An antibody at this site on YtxJ, a bacillithiol system redox-active protein from Bacteroidota, faces a mixed surface. Arginines and small polar groups sit beside hydrophobic side chains, so covering the greasy parts means also replacing the water around their polar neighbours.

Target sequence: MGWFSTNNKSSFNWLVIQDDLSYGEAIQKSYEEKVLIFKHSTRCSISSMALNRIESNEPAQIKACYYLDLIKYRSISNKIEVDFQVKHESPQVLVIENGKCIYHTSHNDISWSKIP

Starting Fv: VH: QVQLVQSGAEVKKPGSSVKVSCKASGGTFSDYILSWVRQAPGQGLEYLGEVDSYDGFINYNKKFKGRVTITADKSTSTAYMELSSLRSEDTAVYYCAREEFPEEGGDDYKEYWGQGTMVTVSS VL: DVVMTQSPLSLPVTLGQPASISCRSSQSLYNRFDKGFLNWFQQRPGQSPRRLIYKVSTRDSGVPDRFSGSGSGTDFTLKISRVEAEDVGVYYCMQDLSLPFTFGQGTKLEIK

Co-folded model of the target and the binder:
């Protein structure tokens, strides 16, 4: 059997943004390949549902996926808004390529089917 | 240190609307989530919806989405919940609750509740 | 909707003795980055609810350390190590993972 224990394990690998260094690394990585930044609200069920959708249903179209706790690291969330001129929303996904935001979406629109 | 003061009790007829206010005082500049919860007499708690002060996004319990409207007025530090098309089963105490986000890098959330507003719907 | 089921619904306790309240959810409340979306509230007679515990085991500010929460997946427990007279009231678990957020039926704690 073992269905219960194996079905809840995630194979999705998140890189974590938690300081200016890791944020800078995500941006530098965008010059090598597309980067996805998921701004997650740990107090929002819509954000949790969006996170689960990204983790569980689609083959990852983007290999470099970064997770930001936007409540805990609000200064970085605010910096993302300024750096890419994308109005903050919670939850929010940004796709970065060559240091530029080429796509963003939020809330219930977050899914691999809508990410380029 | 935050205090939430709600508007007074109301008696309403079926089919009408009620608007309950929740005014915050003693607050900080912290971002927060403000929720509305009700409790029918002798019963448990039921979630109605919430607003996130950070981006203004509102979540509704879809059971009430067509009848509940949540708004906020930042200039008066007052949130509102309006319930329309009232029925006798809407008789309840309506609470606002506010969860303040922690300081940067922290995880110490604080939660405050209003005193409750009794809404009685009688035919 | 996620169904939250509490046990027992009525809990008479002798002062100074431990008390334990169970809560079961119809779906896992576990998130990979968070320990769980399970909260505990206390409502004393005639008062508004007060959050005691969030994220399964984190005590809210000003909550005495005789209150503790534990659990995982779908099974959660609130413990009071030594019941005091001021602990009389109704205790609710609540999940905030999936909309609509839902509460358990409540457990009425009484001093016998």
């Amino acid at each position: 059997m073992g269905w219960f224990s194996t079905n809840n394990k995630s194979s999705f690998n998140w890189l974590v943004i938690q300081d200016d260094l890791s944020y800078g690394e995500a941006i530098q990585k965008s010059y090598e390949e597309k980067v996805l930044i998921f701004k997650h609200s740990t107090r929002c069920s819509i954000s949790s549902m969006a996170l689960n959708r990204i983790e569980s249903n689609e083959p990852a179209q983007i290999k470099a996926c970064y997770y930001l706790d936007l409540i805990k690291y609000r200064s970085i969330s605010n910096k993302i808004e300024v750096d890419f001129q994308v109005k903050h929303e919670s939850p929010q996904v940004l796709v970065i390529e060559n240091g530029k935001c080429i796509y963003h979406t939020s809330h219930n629109d977050i899914s691999w089917s809508k990410i380029p | 240190q935050v205090q939430l003061v709600q508007s007074g009790a109301e008696v309403k007829k079926p089919g009408s609307s009620v608007k309950v206010s929740c005014k915050a005082s003693g607050g900080t500049f912290s971002d927060y989530i403000l929720s509305w919860v009700r409790q029918a007499p002798g019963q448990g708690l039921e979630y109605l919806g919430e607003v996130d002060s950070y981006d203004g996004f509102i979540n509704y319990n879809k059971k009430f989405k067509g009848r509940v409207t949540i708004t906020a007025d930042k200039s008066t530090s007052t949130a509102y919940m309006e319930l329309s098309s009232l029925r006798s089963e809407d008789t309840a105490v309506y609470y606002c609750a506010r969860e303040e986000f922690p300081e940067e890098g922290g995880d110490d959330y604080k939660e405050y509740w209003g005193q409750g507003t009794m809404v009685t719907v009688s035919s | 909707d996620v169904v939250m089921t509490q046990s027992p619904l009525s809990l008479p306790v002798t002062l100074g003795q431990p008390a334990s309240i169970s809560c079961r959810s119809s779906q896992s409340l576990y998130n990979r980055f968070d320990k769980g979306f399970l909260n505990w509230f206390q409502q004393r007679p005639g008062q508004s609810p007060r959050r005691l515990i969030y994220k399964v085991s984190t005590r809210d500010s000003g909550v005495p350390d005789r209150f503790s929460g534990s659990g995982s997946g779908t099974d959660f427990t609130l413990k009071i190590s030594r019941v005091e007279a001021e602990d009389v009231g109704v205790y609710y678990c609540m999940q905030d993972l999936s909309l609509p957020f839902t509460f358990g039926q409540g457990t009425k704690l009484e001093i016998k």

All structures and binding outcomes here are computed, and none has been tested by experiment. Binder residues are marked HC (heavy chain) or LC (light chain) and numbered sequentially along each chain; unmarked residues belong to the target.

In the starting model, HC Asp31 pairs with Arg74, HC Glu99 and LC Asp96 pair with Arg43, and LC Phe33 lies against Trp14, Leu51 and Tyr67. Each candidate is built from and compared with the reference, the best design so far.

## Candidate 1

With HC Asp52Phe, predicted affinity decreases. The CDR-H2 aspartate has no steady target contact, and the variant cannot be placed reliably, so contacts do not explain the loss.

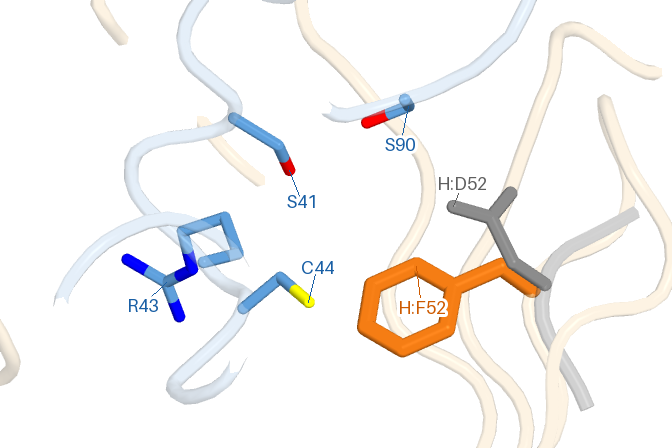
HC Asp52Phe, with the old side chain gray, the new one orange, and target residues Ser41, Arg43, Cys44 and Ser90 blue. These views use one predicted model apiece and draw its polar contacts as dashes; the text counts only contacts that most of the models share.

## Candidate 2

HC Phe29Ser is predicted to bind more weakly. This CDR-H1 phenylalanine does not engage the target, yet without it the pose is uncertain. The ring may support the loop from within.

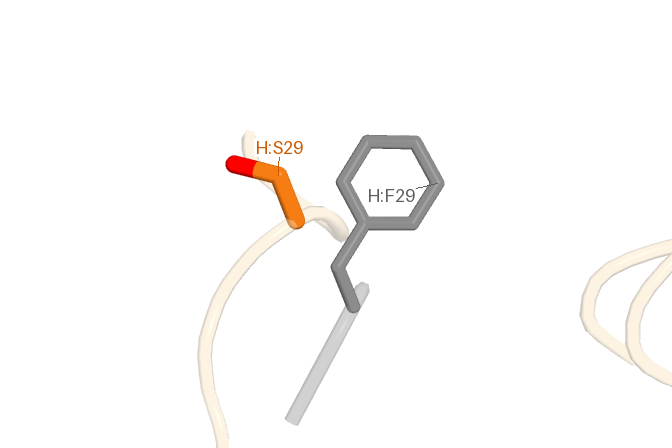
HC Phe29Ser, with no target residue near enough to draw.

## Candidate 3

Combining HC Tyr54Phe/Asp55Ser with LC Leu99Ile decreases predicted affinity. In the reference, HC Tyr54 hydrogen-bonds to Ser77 and Asn78, HC Asp55 bonds to the Ser90 backbone, and LC Leu99 rests on Ile46. Losing the tyrosine hydroxyl is a plausible cost, but there is no dependable pose to confirm it.

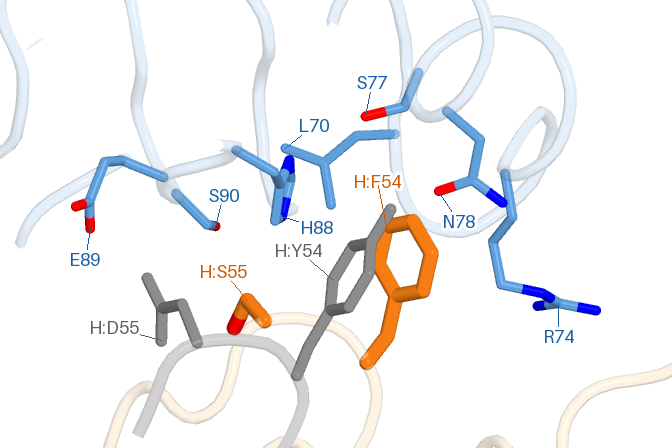
HC Tyr54Phe/Asp55Ser near Ser77, Asn78, His88 and Ser90.

## Candidate 4

HC Phe101Val/Gly105Pro with LC Asp96Asn is predicted to bind more weakly. The edits remove a ring lying on Ile71 and Arg74, constrain a backbone that bonds to Lys72, and neutralize a partner of Arg43. Any could matter, and the new pose is unresolved.

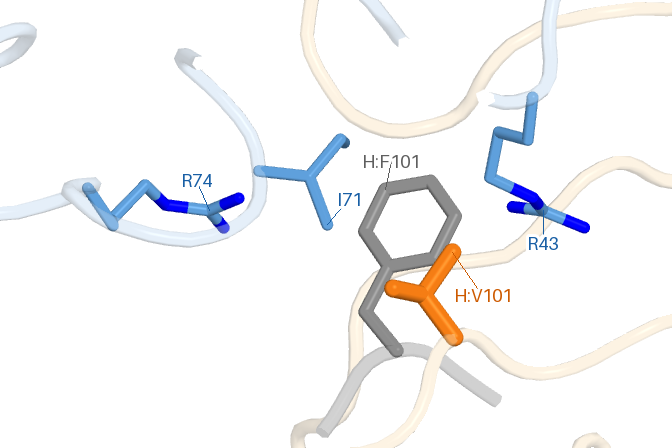
HC Phe101Val beside Arg43, Ile71 and Arg74.

## Candidate 5

With HC Asp52Phe/Phe57Gln and LC Leu99Thr, predicted affinity increases greatly, and this design becomes the reference. The pose shifts as HC Phe57 and LC Leu99, which both leaned on Ile46, are replaced. HC Gln57 lies against Cys44 and hydrogen-bonds to Ser90, LC Thr99 grazes Arg43 and Ser45, and HC Phe52 covers Ile71 and Arg74. HC Asn59 gains a bond to the Arg43 backbone and HC Asp55 one to His88, while the salt bridge from HC Glu99 to Arg43 is lost.

HC Asp52Phe was unfavorable alone, so context matters. Perhaps releasing Ile46 lets the Fv settle where the new ring fits.

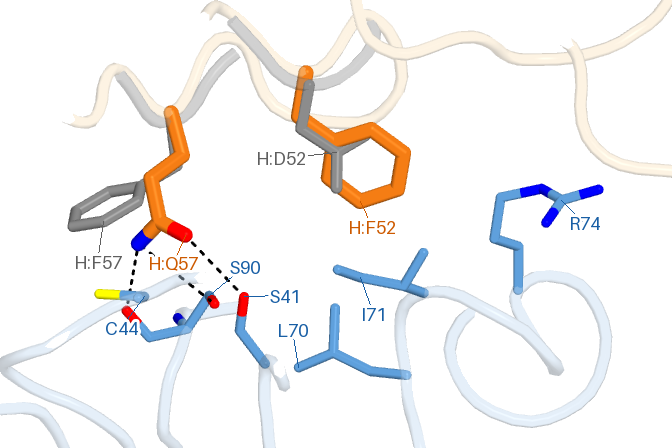
HC Asp52Phe/Phe57Gln near Cys44, Ile71, Arg74 and Ser90, with the old binder laid onto the new pose.

## Candidate 6

HC Tyr54Phe/Asn59Ser with LC Phe33Ile is predicted to bind far more weakly. In a shifted pose, HC Phe54 lacks the bonds to Ser77 and Asn78 and only brushes His88. HC Ser59 bonds to Ser45 instead of the Arg43 backbone, and LC Ile33 keeps Trp14 and Tyr67 but loses Val16. The hydroxyl is again a suspect, though not an isolated one.

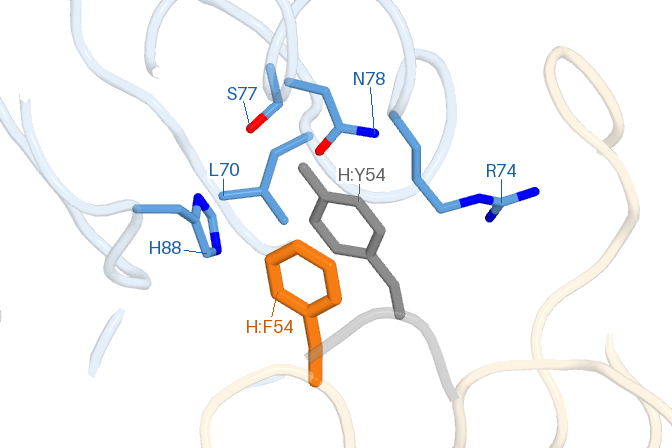
HC Tyr54Phe among Arg74, Ser77, Asn78 and His88.

## Candidate 7

For HC Phe52Arg/Tyr54Leu/Glu99Tyr, predicted affinity decreases sharply. No trustworthy pose emerges. Two rings that lay against Arg74 are gone, and adding a positive charge while removing an acid probably suits this arginine-bearing surface poorly.

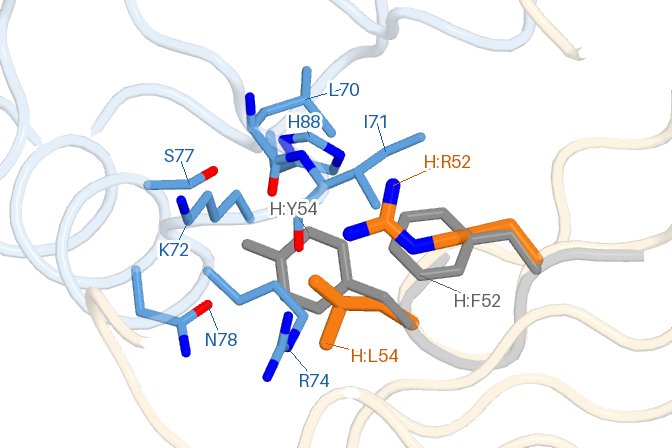
HC Phe52Arg/Tyr54Leu laid onto the earlier pose, near Ile71, Arg74, Asn78 and His88.

## Candidate 8

HC Ser35Lys/Phe101Tyr with LC Phe101Gly brings a large decrease in predicted affinity. HC Tyr101 keeps the Ile71 contact and adds Arg74, so the likelier trouble is at Arg43. That arginine loses both the LC Phe101 ring and its salt bridge to HC Glu50, and now has the like charge of HC Lys35 nearby.

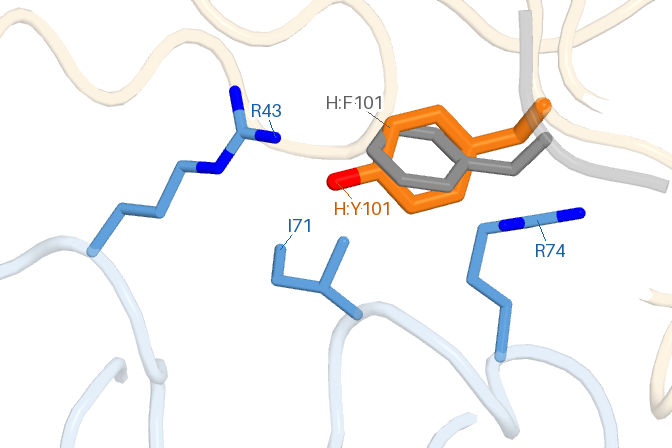
HC Phe101Tyr with Arg43, Ile71 and Arg74.

## Candidate 9

The single edit HC Ile33Ala is predicted to bind much more weakly. This CDR-H1 isoleucine touches both Arg43 and Ile71, and alanine reaches neither. Its hydrophobic bulk seems to fill an important space between them.

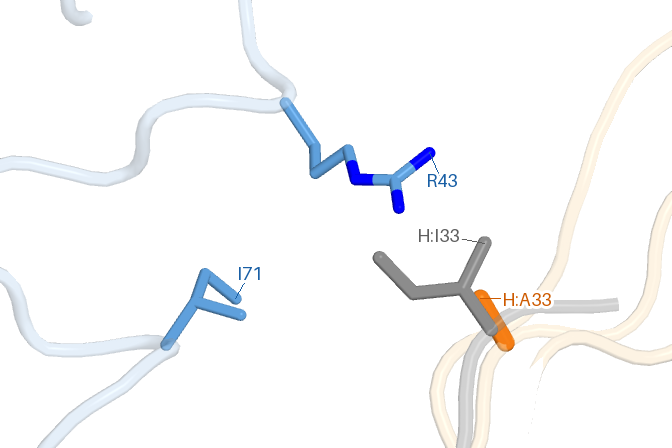
HC Ile33Ala next to Arg43 and Ile71.

## Candidate 10

When HC Gln57Val joins LC Arg32Leu/Phe101Trp, predicted affinity decreases steeply. HC Val57 gives up Cys44 and the Ser90 hydrogen bonds. LC Leu32 touches Lys9 in place of Leu51 and cannot reproduce the salt bridge to Glu55. LC Trp101 still lies against Arg43, so the lost polar pairings are the more evident explanation.

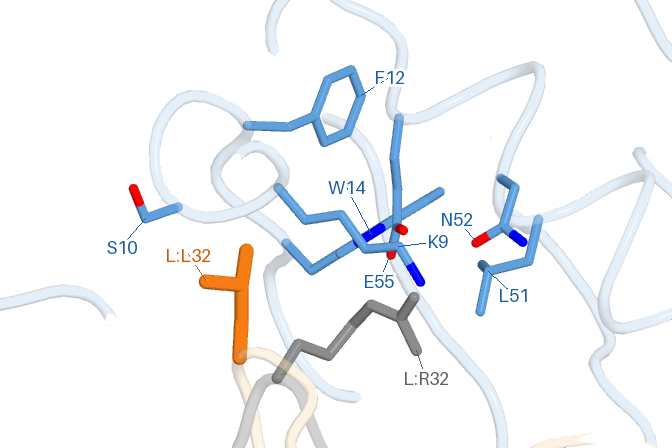
LC Arg32Leu with Lys9, Leu51, Asn52 and Glu55.

## Candidate 11

HC Asp31Gln/Phe52Tyr/Asp55His is predicted to bind far more weakly. The edits remove the acids that pair with Arg74 and His88 and add a hydroxyl to the ring on Ile71. The variant has no reliable placement, and these costs cannot be separated.

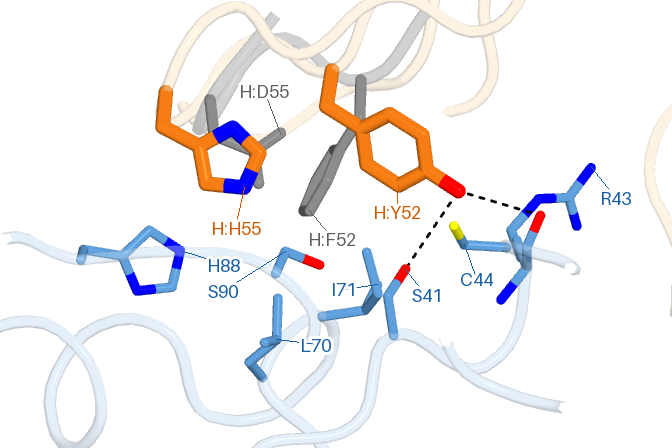
HC Phe52Tyr/Asp55His near Arg43, Ile71, His88 and Ser90.

## Candidate 12

HC Phe101Leu is predicted to bind more tightly and is carried forward in the new reference. The CDR-H3 phenylalanine rested on Ile71, whereas leucine lies against Arg74. With HC Phe52 already covering Ile71, a smaller aliphatic side chain may fit better along the arginine.

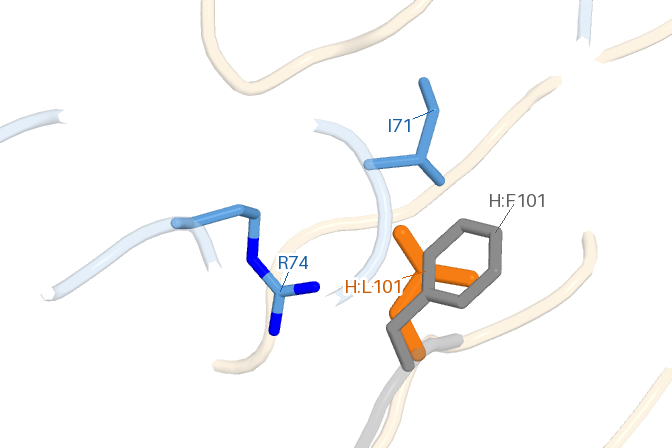
HC Phe101Leu beside Ile71 and Arg74.

## Candidate 13

With HC Asp55Ser/Asn59Leu and LC Phe33Met, predicted affinity decreases greatly. HC Ser55 loses the His88 hydrogen bond, and HC Leu59 keeps Cys44 but drops the bond to the Arg43 backbone. LC Met33 stays on Trp14 and Tyr67, trading Val16 for Leu51. The pose shifts and HC Tyr54 loses its packing against Asn78 and His88, suggesting that the polar CDR-H2 contacts help seat the loop.

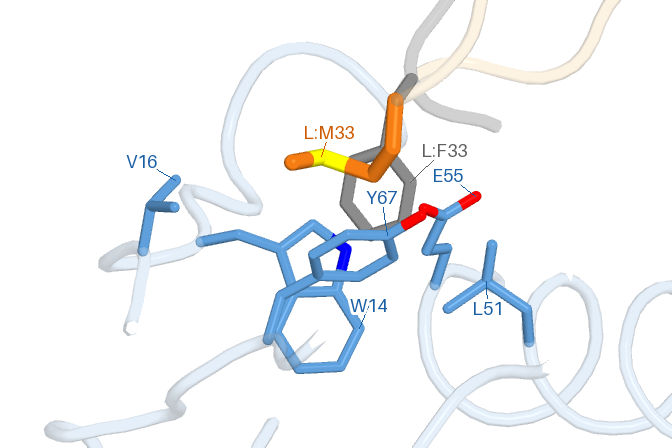
LC Phe33Met with Trp14, Val16, Leu51 and Tyr67, the old binder laid onto the new pose.

## Candidate 14

HC Ile33Phe/Lys110Pro with LC Asp34Gly decreases predicted affinity. HC Phe33 retains Arg43 and adds Ile71, but LC Asp96 loses its salt bridge to Arg43. The other two positions have no steady target contact before or after. The larger ring may disturb the arginine, or proline and glycine may alter their loops.

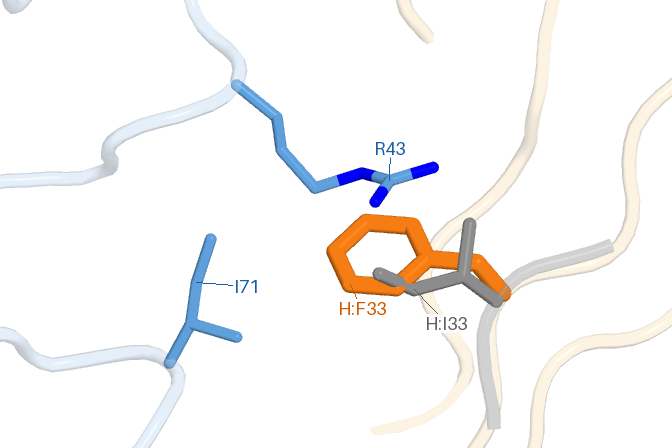
HC Ile33Phe with Arg43 and Ile71.

## Candidate 15

HC Phe52Asp/Gln57Phe/Leu101Phe is predicted to bind much more weakly. This restores the starting heavy chain, and the pose shifts: HC Phe57 returns to Ile46 and His107, HC Phe101 returns to Ile71, and HC Asp52 scarcely reaches Ser90. HC Glu50 loses its bridge to Arg43. LC Thr99, the only edit left, evidently cannot sustain the gain alone.

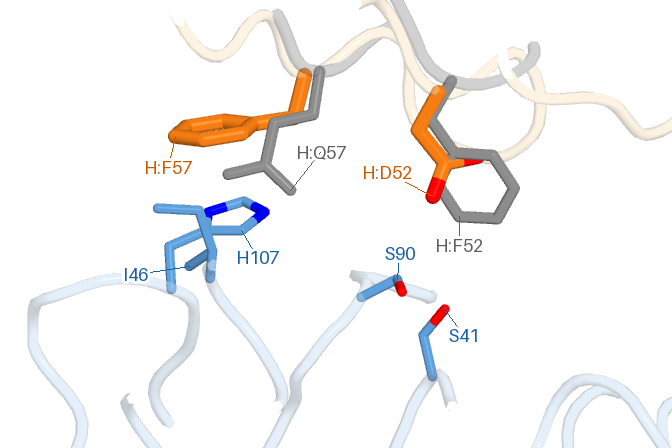
HC Phe52Asp/Gln57Phe near Ser41, Ile46, Ser90 and His107, with the old binder laid onto the new pose.

## Candidate 16

HC Ser30Thr leaves predicted affinity essentially unchanged, and the reference stands. Neither side chain holds a target contact. Elsewhere, HC Asp107 gains a salt bridge to Lys72 and HC Tyr54 settles against Ser77, without evident benefit.

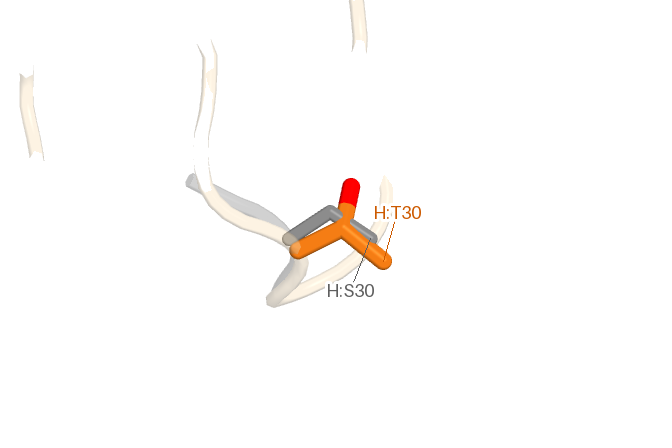
HC Ser30Thr, with no target residue close enough to show.

## What the target asks of a binder

The best design is candidate 12, which carries HC Asp52Phe/Phe57Gln/Phe101Leu and LC Leu99Thr. Its interface is confidently modelled, and it is predicted to bind far more tightly than the start.

Final Fv: VH: QVQLVQSGAEVKKPGSSVKVSCKASGGTFSDYILSWVRQAPGQGLEYLGEVFSYDGQINYNKKFKGRVTITADKSTSTAYMELSSLRSEDTAVYYCAREELPEEGGDDYKEYWGQGTMVTVSS VL: DVVMTQSPLSLPVTLGQPASISCRSSQSLYNRFDKGFLNWFQQRPGQSPRRLIYKVSTRDSGVPDRFSGSGSGTDFTLKISRVEAEDVGVYYCMQDLSTPFTFGQGTKLEIK

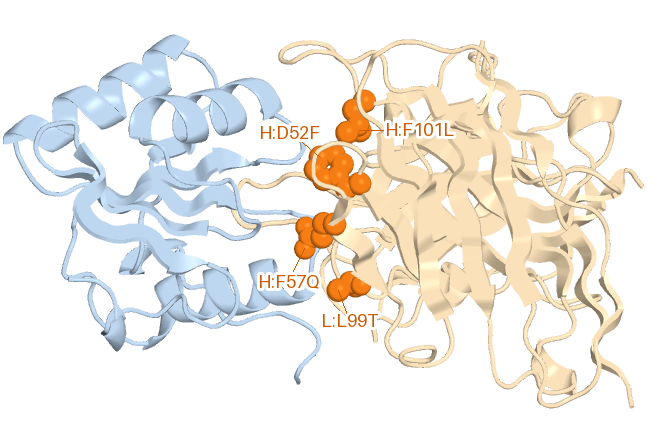
The final complex, with the target pale blue, the binder pale orange, and side chains that differ from the start as orange spheres.

The predictions favor giving each of the two central target arginines both an acid and a hydrophobic wall. Arg43 pairs with HC Glu50 and LC Asp96 and is flanked by HC Ile33 and LC Phe101. Arg74 pairs with HC Asp31 and meets HC Phe52, HC Tyr54 and HC Leu101. Single edits support isoleucine over alanine at HC 33 and leucine over phenylalanine at HC 101, while the ring at HC 52 is favored only alongside its companion edits.

Around that core, combined edits suggest keeping specific polar partners: HC Tyr54 for Ser77 and Asn78, HC Asp55 for His88, HC Gln57 for Ser90, HC Asn59 for the Arg43 backbone, and LC Arg32 for Glu55. The aromatic LC Phe33 suits the patch of Trp14, Val16 and Tyr67.

The models disfavor designs that put positive charge near the arginines, strip those hydrogen bonds, or cut packing residues down to alanine or glycine. Even HC Phe29, with no steady target contact, appears worth keeping. An added salt bridge is no guarantee either: the one from HC Glu99 to Arg43 reappears in several candidates predicted to bind more weakly.